A glutamate near the end of a helix sits in the middle of this site on transcription initiation factor IIB from Natrialbaceae, with loops close by. The binder was an antibody Fv. All structures and binding outcomes here came from computational prediction, not measurement.

Target: MNTELELPIPVPRPQNVLPRLATTLEVPNEVRYRALEVADLAEKTRITIGRHPHGVAAACLYIAAQELGQQLTQRVIADVAGISATTLRTHRTVLLEALNDREVEH

Starting design: VH: QVQLVQSGAEVKKPGSSVKVSCKASGGTFDNDWISWVRQAPGQGLEWMGRIILDLDRINYAQKFQGRVTITADKSTSTAYMELSSLRSEDTAVYYCARYTPVKRRYWSTLVMNVWGQGTAVTVSS VL: DIQMTQSPSSLSASVGDRVTITCRASQSVGKFLSWYQQKPGKAPKLLIYAASNLLSGVPSRFSGSGSGTDFTLTITSLQPEDFATYYCQQFSYRSDTFGQGTKVEIK

The predicted pose of the binder on its target:
């Protein structure tokens, strides 16, 4: 899409970025599916407003991998997503807080 | 080498609580996953819950929801499991188990590979 | 919670026999399944992780297979030291539930 004389380019959603990241990182499908669930929660709670979609996508994938005992390094995920490790950690913190609030039984 | 040392055996009355400790040595406690698993005499393994320190998360088995509390103290590298409202059927050996990484290809996967020695808890009137 | 069902609950076999134990999950766990051996008075010992990966130091007569909901542990030539109870265990983002166990007795 051309931005010069055209309609504004849509901002990609984290859910649109995630599948390519998951494929590139070669994570198990269970991690991919869980990461999409995390991204859906993030959108519904509106914590993604004003945040870089690739940062949110990378954080969702990192959290899902951790939840399933798959240890990917923050540097590797950040590099693939084209973000800094600091951005990854910041988004992870916000997303984890939201997940823990919504999925904790008591 | 990573080791888990649990607190000693306990005898409890019905209706009371028990708190079992599990001290980790070796490795990095801050990233630890610790599960609690019990085994009644002559019975199978029963998962009670886990704490995932890196995610600041605790998961409880539905059967124990509301009776079990899992905590950790990073300064002493110790995890705790407290079971309340004890009944005779809670008589069991209680294990803590730590997850350790096993490298696969380009990442590592956590496996429940290190077990404490077990803590016998007897609930009798 | 995901329920894990093992079959059979017990079996008797002779040294040298091929032994097969199955484990069924109430919903898909992908390949996130482990197998454990437990001898009386001891904590469980991990044998196989991620359905089919043998932990270092475990004899090659042990193997695992399956994905999704149906899994198998096989001992290709049963030895006297393999007398034990075997457990499957699922690993998910919420739980680590075990099967009820399979006791293997040497005839």
């Amino acid at each position: 899409m051309n931005t010069e004389l055209e309609l504004p380019i849509p901002v990609p959603r984290p859910q649109n970025v995630l599948p390519r990241l998951a494929t590139t990182l070669e994570v198990p499908n269970e991690v991919r599916y869980r990461a999409l669930e995390v991204a859906d929660l993030a959108e519904k709670t509106r914590i993604t407003i004003g945040r870089h979609p690739h940062g949110v996508a990378a954080a969702c994938l990192y959290i899902a991998a951790q939840e399933l005992g798959q240890q990917l390094t923050q540097r590797v995920i950040a590099d693939v997503a084209g973000i800094s490790a600091t951005t990854l950690r910041t988004h992870r913190t916000v997303l984890l807080e939201a997940l823990n609030d919504r999925e904790v039984e008591h | 080498q990573v080791q888990l040392v649990q607190s000693g055996a306990e005898v409890k009355k019905p209706g009371s609580s028990v708190k079992v400790s599990c001290k980790a040595s070796g490795g990095t406690f801050d990233n630890d996953w610790i599960s609690w698993v019990r085994q009644a005499p002559g019975q199978g393994l029963e998962w009670m819950g886990r704490i995932i320190l890196d995610l600041d998360r605790i998961n409880y088995a539905q059967k124990f929801q509301g009776r079990v509390t899992i905590t950790a103290d990073k300064s002493t590298s110790t995890a705790y499991m407290e079971l309340s409202s004890l009944r005779s059927e809670d008589t069991a050996v209680y294990y803590c188990a730590r997850y350790t990484p096993v490298k696969r290809r380009y990442w590592s996967t956590l496996v429940m590979n290190v077990w404490g020695q077990g803590t016998a808890v007897t609930v009798s009137s | 919670d995901i329920q894990m069902t093992q079959s059979p609950s017990s079996l008797s076999a002779s040294v040298g026999d091929r032994v097969t134990i199955t484990c069924r999950a109430s919903q898909s766990v992908g390949k996130f399944l482990s197998w454990y051996q437990q001898k009386p008075g001891k904590a469980p010992k991990l044998l196989i992780y991620a359905a089919s990966n043998l932990l270092s130091g475990v004899p090659s007569r042990f193997s695992g297979s399956g994905s999704g909901t149906d899994f198998t542990l096989t001992i290709t030539s049963l030895q006297p030291e393999d007398f034990a109870t075997y457990y499957c265990q699922q690993f998910s983002y919420r739980s680590d539930t075990f099967g009820q166990g399979t006791k293997v007795e040497i005839k």

Binder residues are marked HC (heavy chain) or LC (light chain) and numbered sequentially along each chain; unmarked residues are the target's. That central glutamate, Glu67, started in a salt bridge with HC Arg57, while HC CDR3 lay along the Gly69 to Leu72 loop. Each round was compared with the incumbent, the best design so far.

## Round 1: HC 107

Mutating HC tryptophan 107 to leucine, in CDR3, was predicted to be harmless. The tryptophan had rested against Glu26, Pro28, Gln70 and Leu72 and hydrogen-bonded to Gln70. Leucine kept only the packing with Gln70 and Leu72, suggesting that the large ring was dispensable. The starting design remained the incumbent.

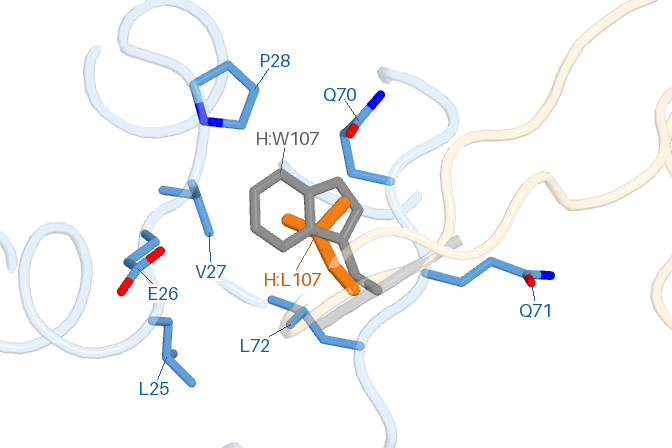
HC tryptophan 107 (gray) to leucine (orange), with target residues including Glu26, Pro28, Gln70 and Leu72 in blue. Throughout, dashed lines are the polar contacts of just the one model drawn; the text follows the consensus of the predictions, so the two can differ.

## Round 2: HC 107 again

HC tryptophan 107 to glutamine also came out harmless in the prediction and was not adopted. Glutamine retained just the Leu72 contact, while HC Thr109 gained packing against Gln70. The position evidently tolerated a polar side chain too.

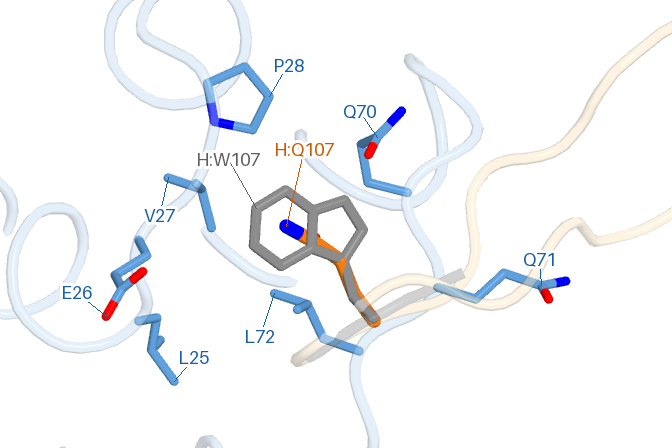
HC tryptophan 107 to glutamine, beside Gln70 and Leu72.

## Round 3: HC 50, HC 57, LC 91

Together, HC arginine 50 to valine, HC arginine 57 to glutamine and LC phenylalanine 91 to glycine were predicted to be very harmful. No reliable binding arrangement emerged. The set removed the Glu67 salt bridge, a second positive charge grazing Glu67, and a ring covering Leu68 and Gly69. Any of these losses could have mattered.

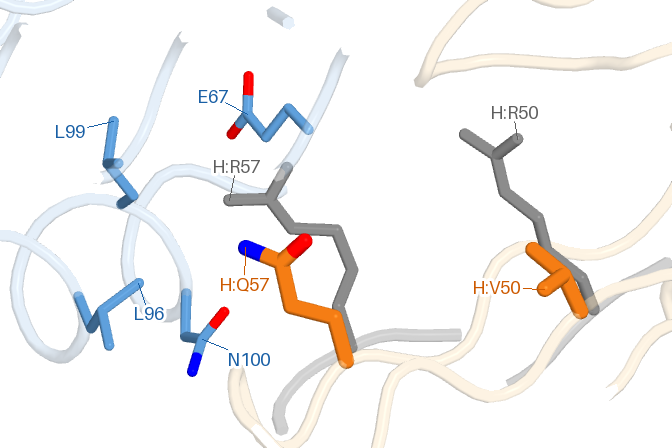
HC arginine 57 to glutamine and HC arginine 50 to valine, with Glu67, Leu96 and Asn100.

## Round 4: HC 33, 107, 110

HC tryptophan 33 to methionine, HC tryptophan 107 to leucine and HC leucine 110 to threonine were predicted to be harmless as a set, leaving the incumbent in place. In CDR1, methionine only brushed Gln66, Glu67 and Gly69, where tryptophan had packed. HC Leu107 behaved as before. HC Thr110 preserved the backbone pairing with Gly69 and added a hydrogen bond to that backbone, perhaps offsetting lost packing.

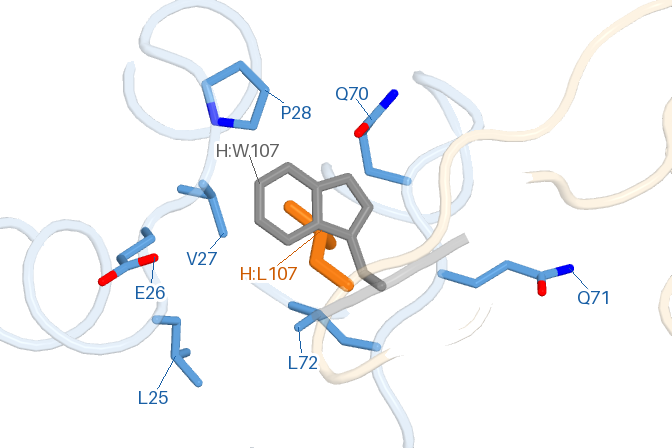
HC tryptophan 107 to leucine, near Pro28, Gln70 and Leu72.

## Round 5: HC 101, HC 107, LC 93

The combination of HC proline 101 to threonine, HC tryptophan 107 to isoleucine and LC tyrosine 93 to glutamine was predicted to be helpful and became the incumbent. Threonine hydrogen-bonded to Gln71, which proline had hardly reached. Isoleucine nestled against Val27, Gln70 and Leu72, a plausible fit for a branched hydrophobic group. Glutamine kept the tyrosine's Arg34 contact but gave up Glu67 and Leu68. No single mutation could be credited.

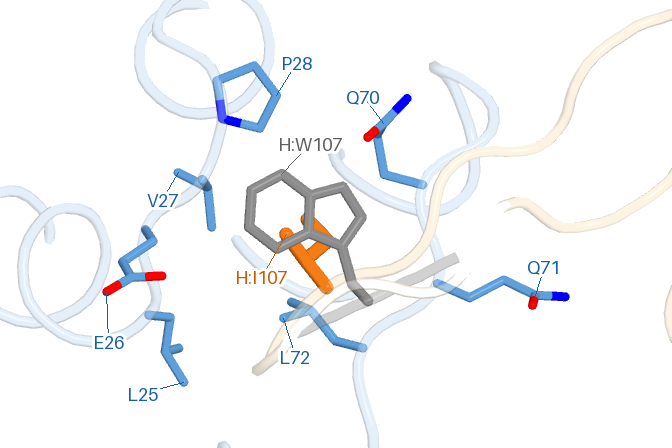
HC tryptophan 107 to isoleucine, among Val27, Gln70 and Leu72.

## Round 6: LC 92

The prediction for LC serine 92 to aspartate, in CDR3, was harmful. Both side chains merely skimmed Glu67 and Leu68, so the contacts did not explain it. A negative charge near Glu67 may have been unwelcome.

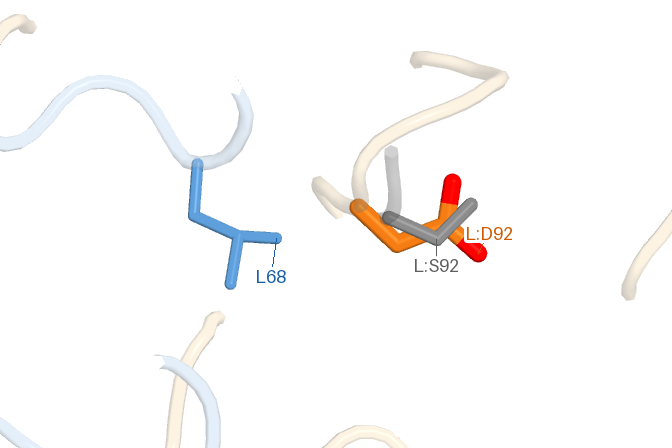
LC serine 92 to aspartate, next to Leu68.

## Round 7: HC 33, LC 30, LC 94

HC tryptophan 33 to isoleucine, LC glycine 30 to lysine and LC arginine 94 to lysine were jointly predicted to be very harmful. Isoleucine lost the ring's packing across Glu67, Leu68 and Gly69, and hydrogen bonds to Gln71 and Arg92 vanished elsewhere. LC Lys30 gained contact with Glu30, while LC Lys94 only grazed Glu103. Since methionine at HC 33 had been tolerated in another combination, losing the ring was not a sufficient explanation.

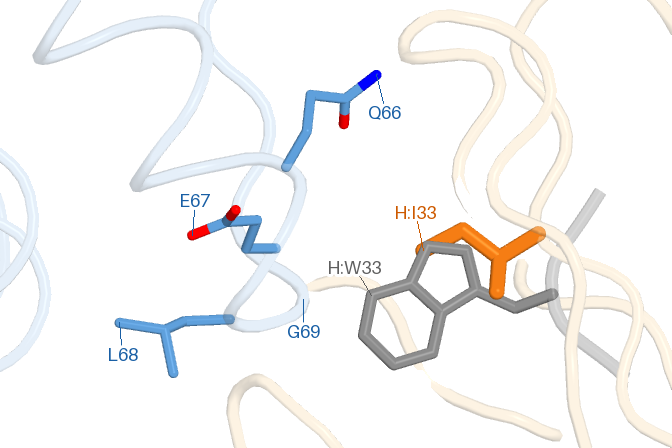
HC tryptophan 33 to isoleucine, facing Gln66 through Gly69.

## Round 8: HC 105

Changing HC arginine 105 to tyrosine was predicted to be harmful. The CDR3 arginine had formed a salt bridge with Glu26, whereas tyrosine found no lasting partner. Neighbouring HC Tyr106 also let go of Glu26, so the charge pair probably helped position this stretch.

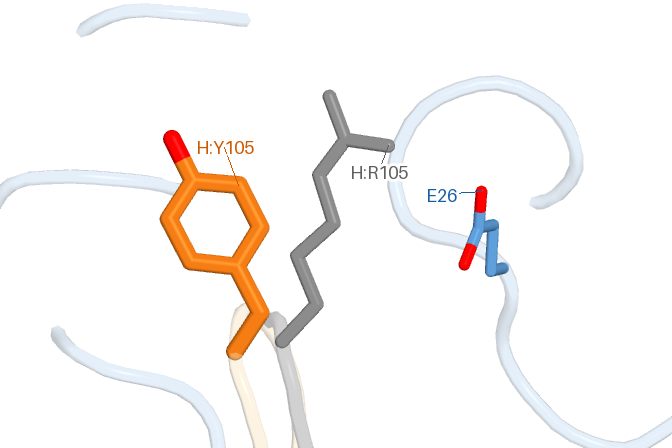
HC arginine 105 to tyrosine, with Glu26.

## Round 9: LC 32

LC phenylalanine 32 to asparagine, in CDR1, had a harmful predicted effect. The ring had lain among Pro28, Glu30, Leu68 and Gln70. Asparagine offered only a hydrogen bond to the Leu68 backbone, and several HC contacts with Gln71 disappeared. A small amide seemed a poor substitute for broad nonpolar coverage.

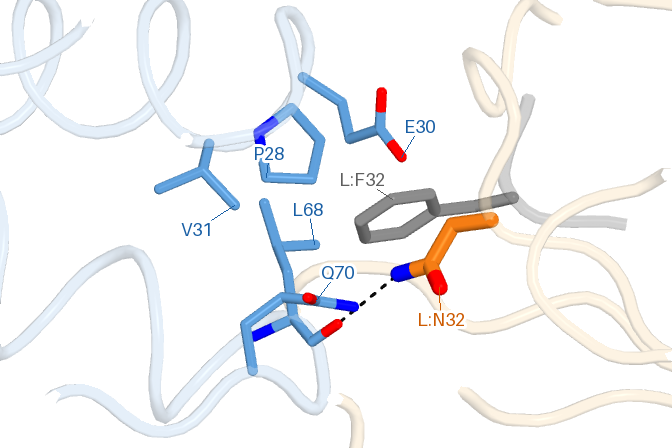
LC phenylalanine 32 to asparagine, amid Pro28, Glu30, Leu68 and Gln70.

## Round 10: HC 57

HC arginine 57 to lysine, in CDR2, was predicted to be very harmful. Lysine kept the Glu67 salt bridge and added another with Glu103, but lost the packing against Glu67 and the hydrogen bond to Asn100. Charge alone was apparently insufficient. Arginine's flat guanidinium group can pack and donate hydrogen bonds in several directions, which likely outweighed its proximity to positive Arg34.

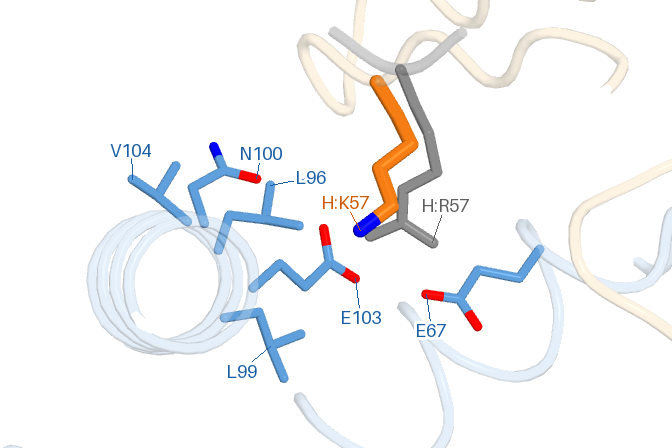
HC arginine 57 to lysine, with Glu67, Asn100 and Glu103.

## Round 11: HC 109

For HC threonine 109 to tyrosine, the predicted effect was very harmful. Threonine had both hydrogen-bonded to Gln70 and sat snugly against it, and the variant could not be placed on the target with confidence. A bulky ring may not have fitted here, between HC Ser108 and HC Leu110, whose backbones paired with the target loop.

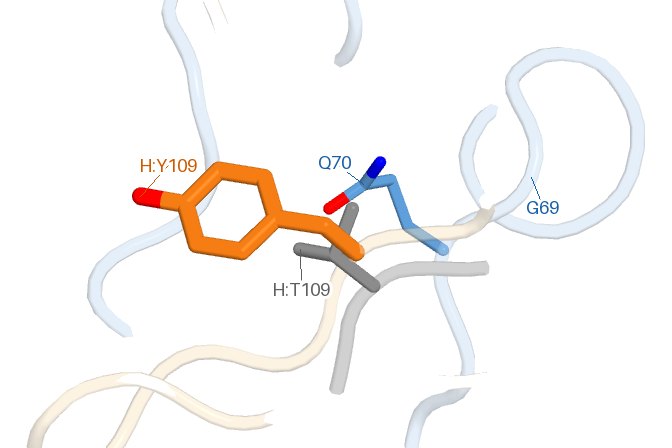
HC threonine 109 to tyrosine, laid onto the earlier design's pose beside Gly69 and Gln70.

## Round 12: HC 33

HC tryptophan 33 to arginine was predicted to be helpful and gave a new incumbent. Packing over Glu67, Leu68 and Gly69 was traded for a hydrogen bond to the Gln66 backbone. Carbonyls exposed at a helix end often suit a positive donor, which may explain the gain. HC Asp54 also picked up Tyr62 and HC Ile107 reached Pro28, although HC Thr101 lost its bond to Gln71.

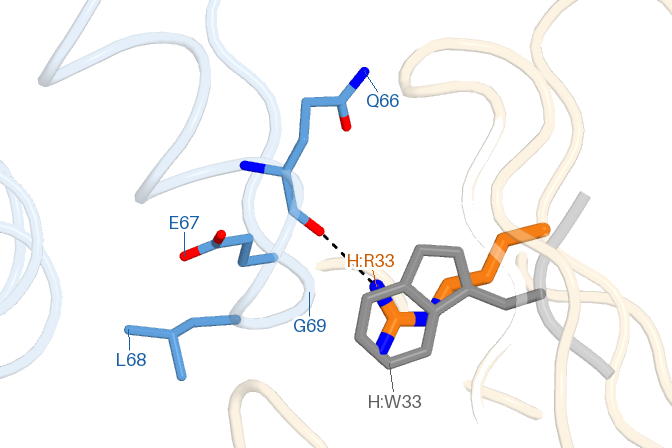
HC tryptophan 33 to arginine, alongside Gln66, Glu67, Leu68 and Gly69.

## Round 13: HC 33 again

Mutating HC arginine 33 to glutamate was predicted to be very harmful. The modelling no longer settled on a trustworthy complex. Glutamate could not donate the hydrogen bond to the Gln66 backbone, and it was probably repelled by nearby Glu67.

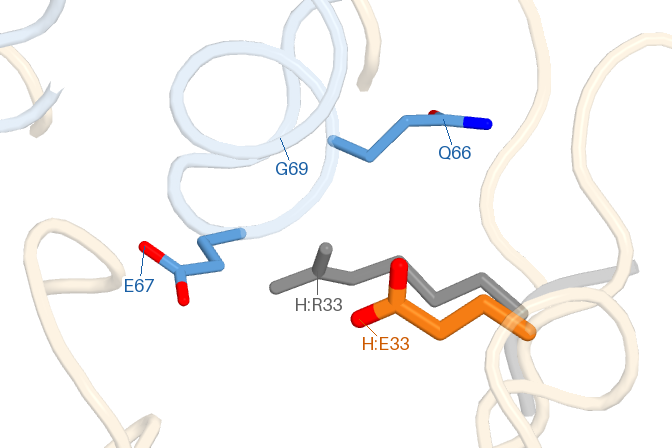
HC arginine 33 to glutamate, laid onto the earlier design's pose near Gln66, Glu67 and Gly69.

## Round 14: HC 106, HC 108, LC 32

HC tyrosine 106 to histidine, HC serine 108 to tyrosine and LC phenylalanine 32 to asparagine made a set predicted to be harmful. Histidine held Leu25 but lost Glu26 and Val76, while HC Tyr108 preserved the backbone pairing with Gln71. Asparagine again exchanged broad packing for hydrogen bonds, this time to Gln70 and the Leu68 backbone. Having hurt alone earlier, it was a likely contributor.

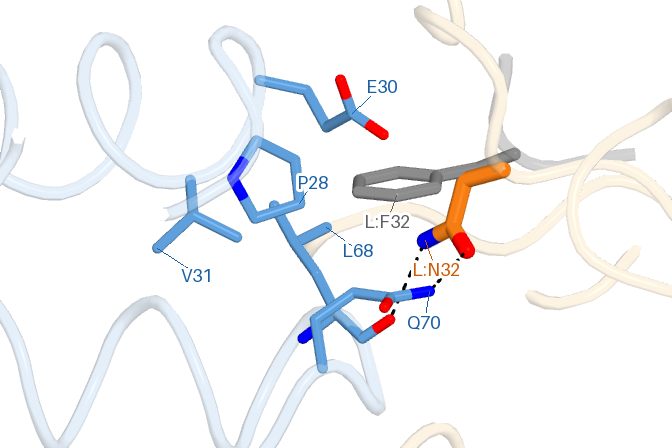
LC phenylalanine 32 to asparagine, with Pro28, Val31, Leu68 and Gln70.

## Round 15: HC 106

On its own, HC tyrosine 106 to lysine was predicted to be harmful. Lysine stayed against Leu25 and hydrogen-bonded to the Thr24 backbone but, like histidine, lost Glu26 and Val76. HC Ile107 and HC Thr109 also shed packing. Tyrosine's wide ring probably spanned this patch better.

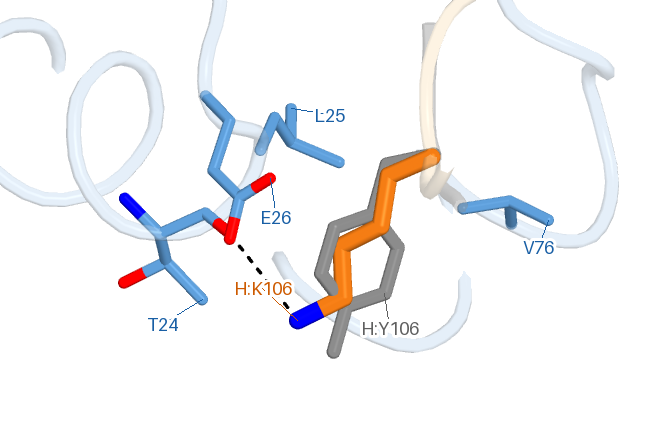
HC tyrosine 106 to lysine, near Thr24, Leu25, Glu26 and Val76.

## Round 16: HC 50, HC 55, LC 30

Combining HC arginine 50 to lysine, HC leucine 55 to isoleucine and LC glycine 30 to alanine was harmful by prediction. Lysine lost the arginine's faint touch on Glu67, and isoleucine kept Gln66 and Leu96 but also lost Glu67. Alanine gained contact with Glu30, while LC Lys31 lost its backbone hydrogen bond to that residue. These small shifts singled out no culprit.

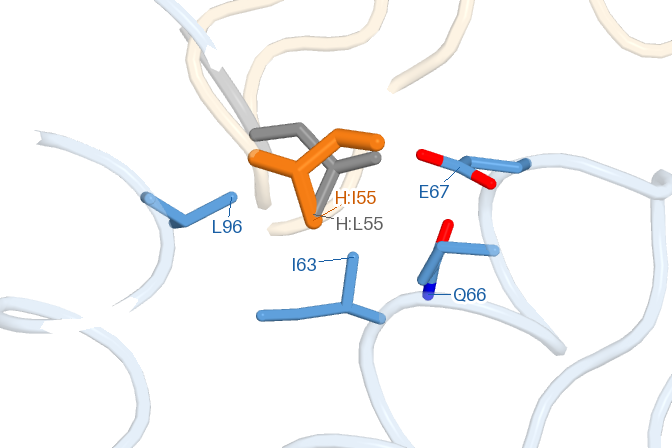
HC leucine 55 to isoleucine, beside Gln66, Glu67 and Leu96.

## What the predictions favored

The best design came from round 12 and had a confidently modelled interface. It carried HC Arg33, HC Thr101, HC Ile107 and LC Gln93, and was predicted to bind better than the start.

Final design: VH: QVQLVQSGAEVKKPGSSVKVSCKASGGTFDNDRISWVRQAPGQGLEWMGRIILDLDRINYAQKFQGRVTITADKSTSTAYMELSSLRSEDTAVYYCARYTTVKRRYISTLVMNVWGQGTAVTVSS VL: DIQMTQSPSSLSASVGDRVTITCRASQSVGKFLSWYQQKPGKAPKLLIYAASNLLSGVPSRFSGSGSGTDFTLTITSLQPEDFATYYCQQFSQRSDTFGQGTKVEIK

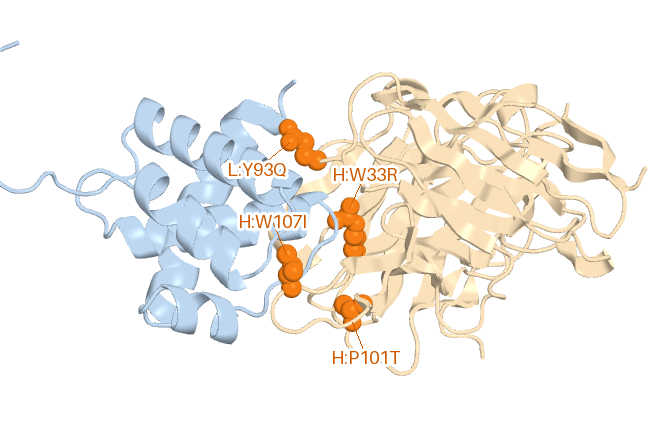
The whole final complex, with the target in pale blue, the binder in pale orange and side chains differing from the start as orange spheres.

Around Gln66 and Glu67, the predictions favored arginine at HC 33 as a donor to the backbone, and arginine at HC 57 to link Glu67 with Asn100. Nearby, HC Asp54 bonded to Tyr62, Gln66 and Arg92, and HC Leu55 covered Leu96, though neither was tested alone.

Along the Gly69 to Leu72 loop, the models favored backbone pairing from HC 108 and 110 with a small, polar threonine between them. HC 107 was permissive. Aromatic rings suited LC 32, over Pro28, Val31 and Leu68, and HC 106, over Leu25 and Val76. Arginine beat tyrosine at HC 105, although its Glu26 salt bridge was not evident in the final model.

The changes the predictions argued against were acids near Glu67 at HC 33 or LC 92, lysine at HC 57, a bulky ring at HC 109, and trading the packing at LC 32 or HC 106 for isolated hydrogen bonds.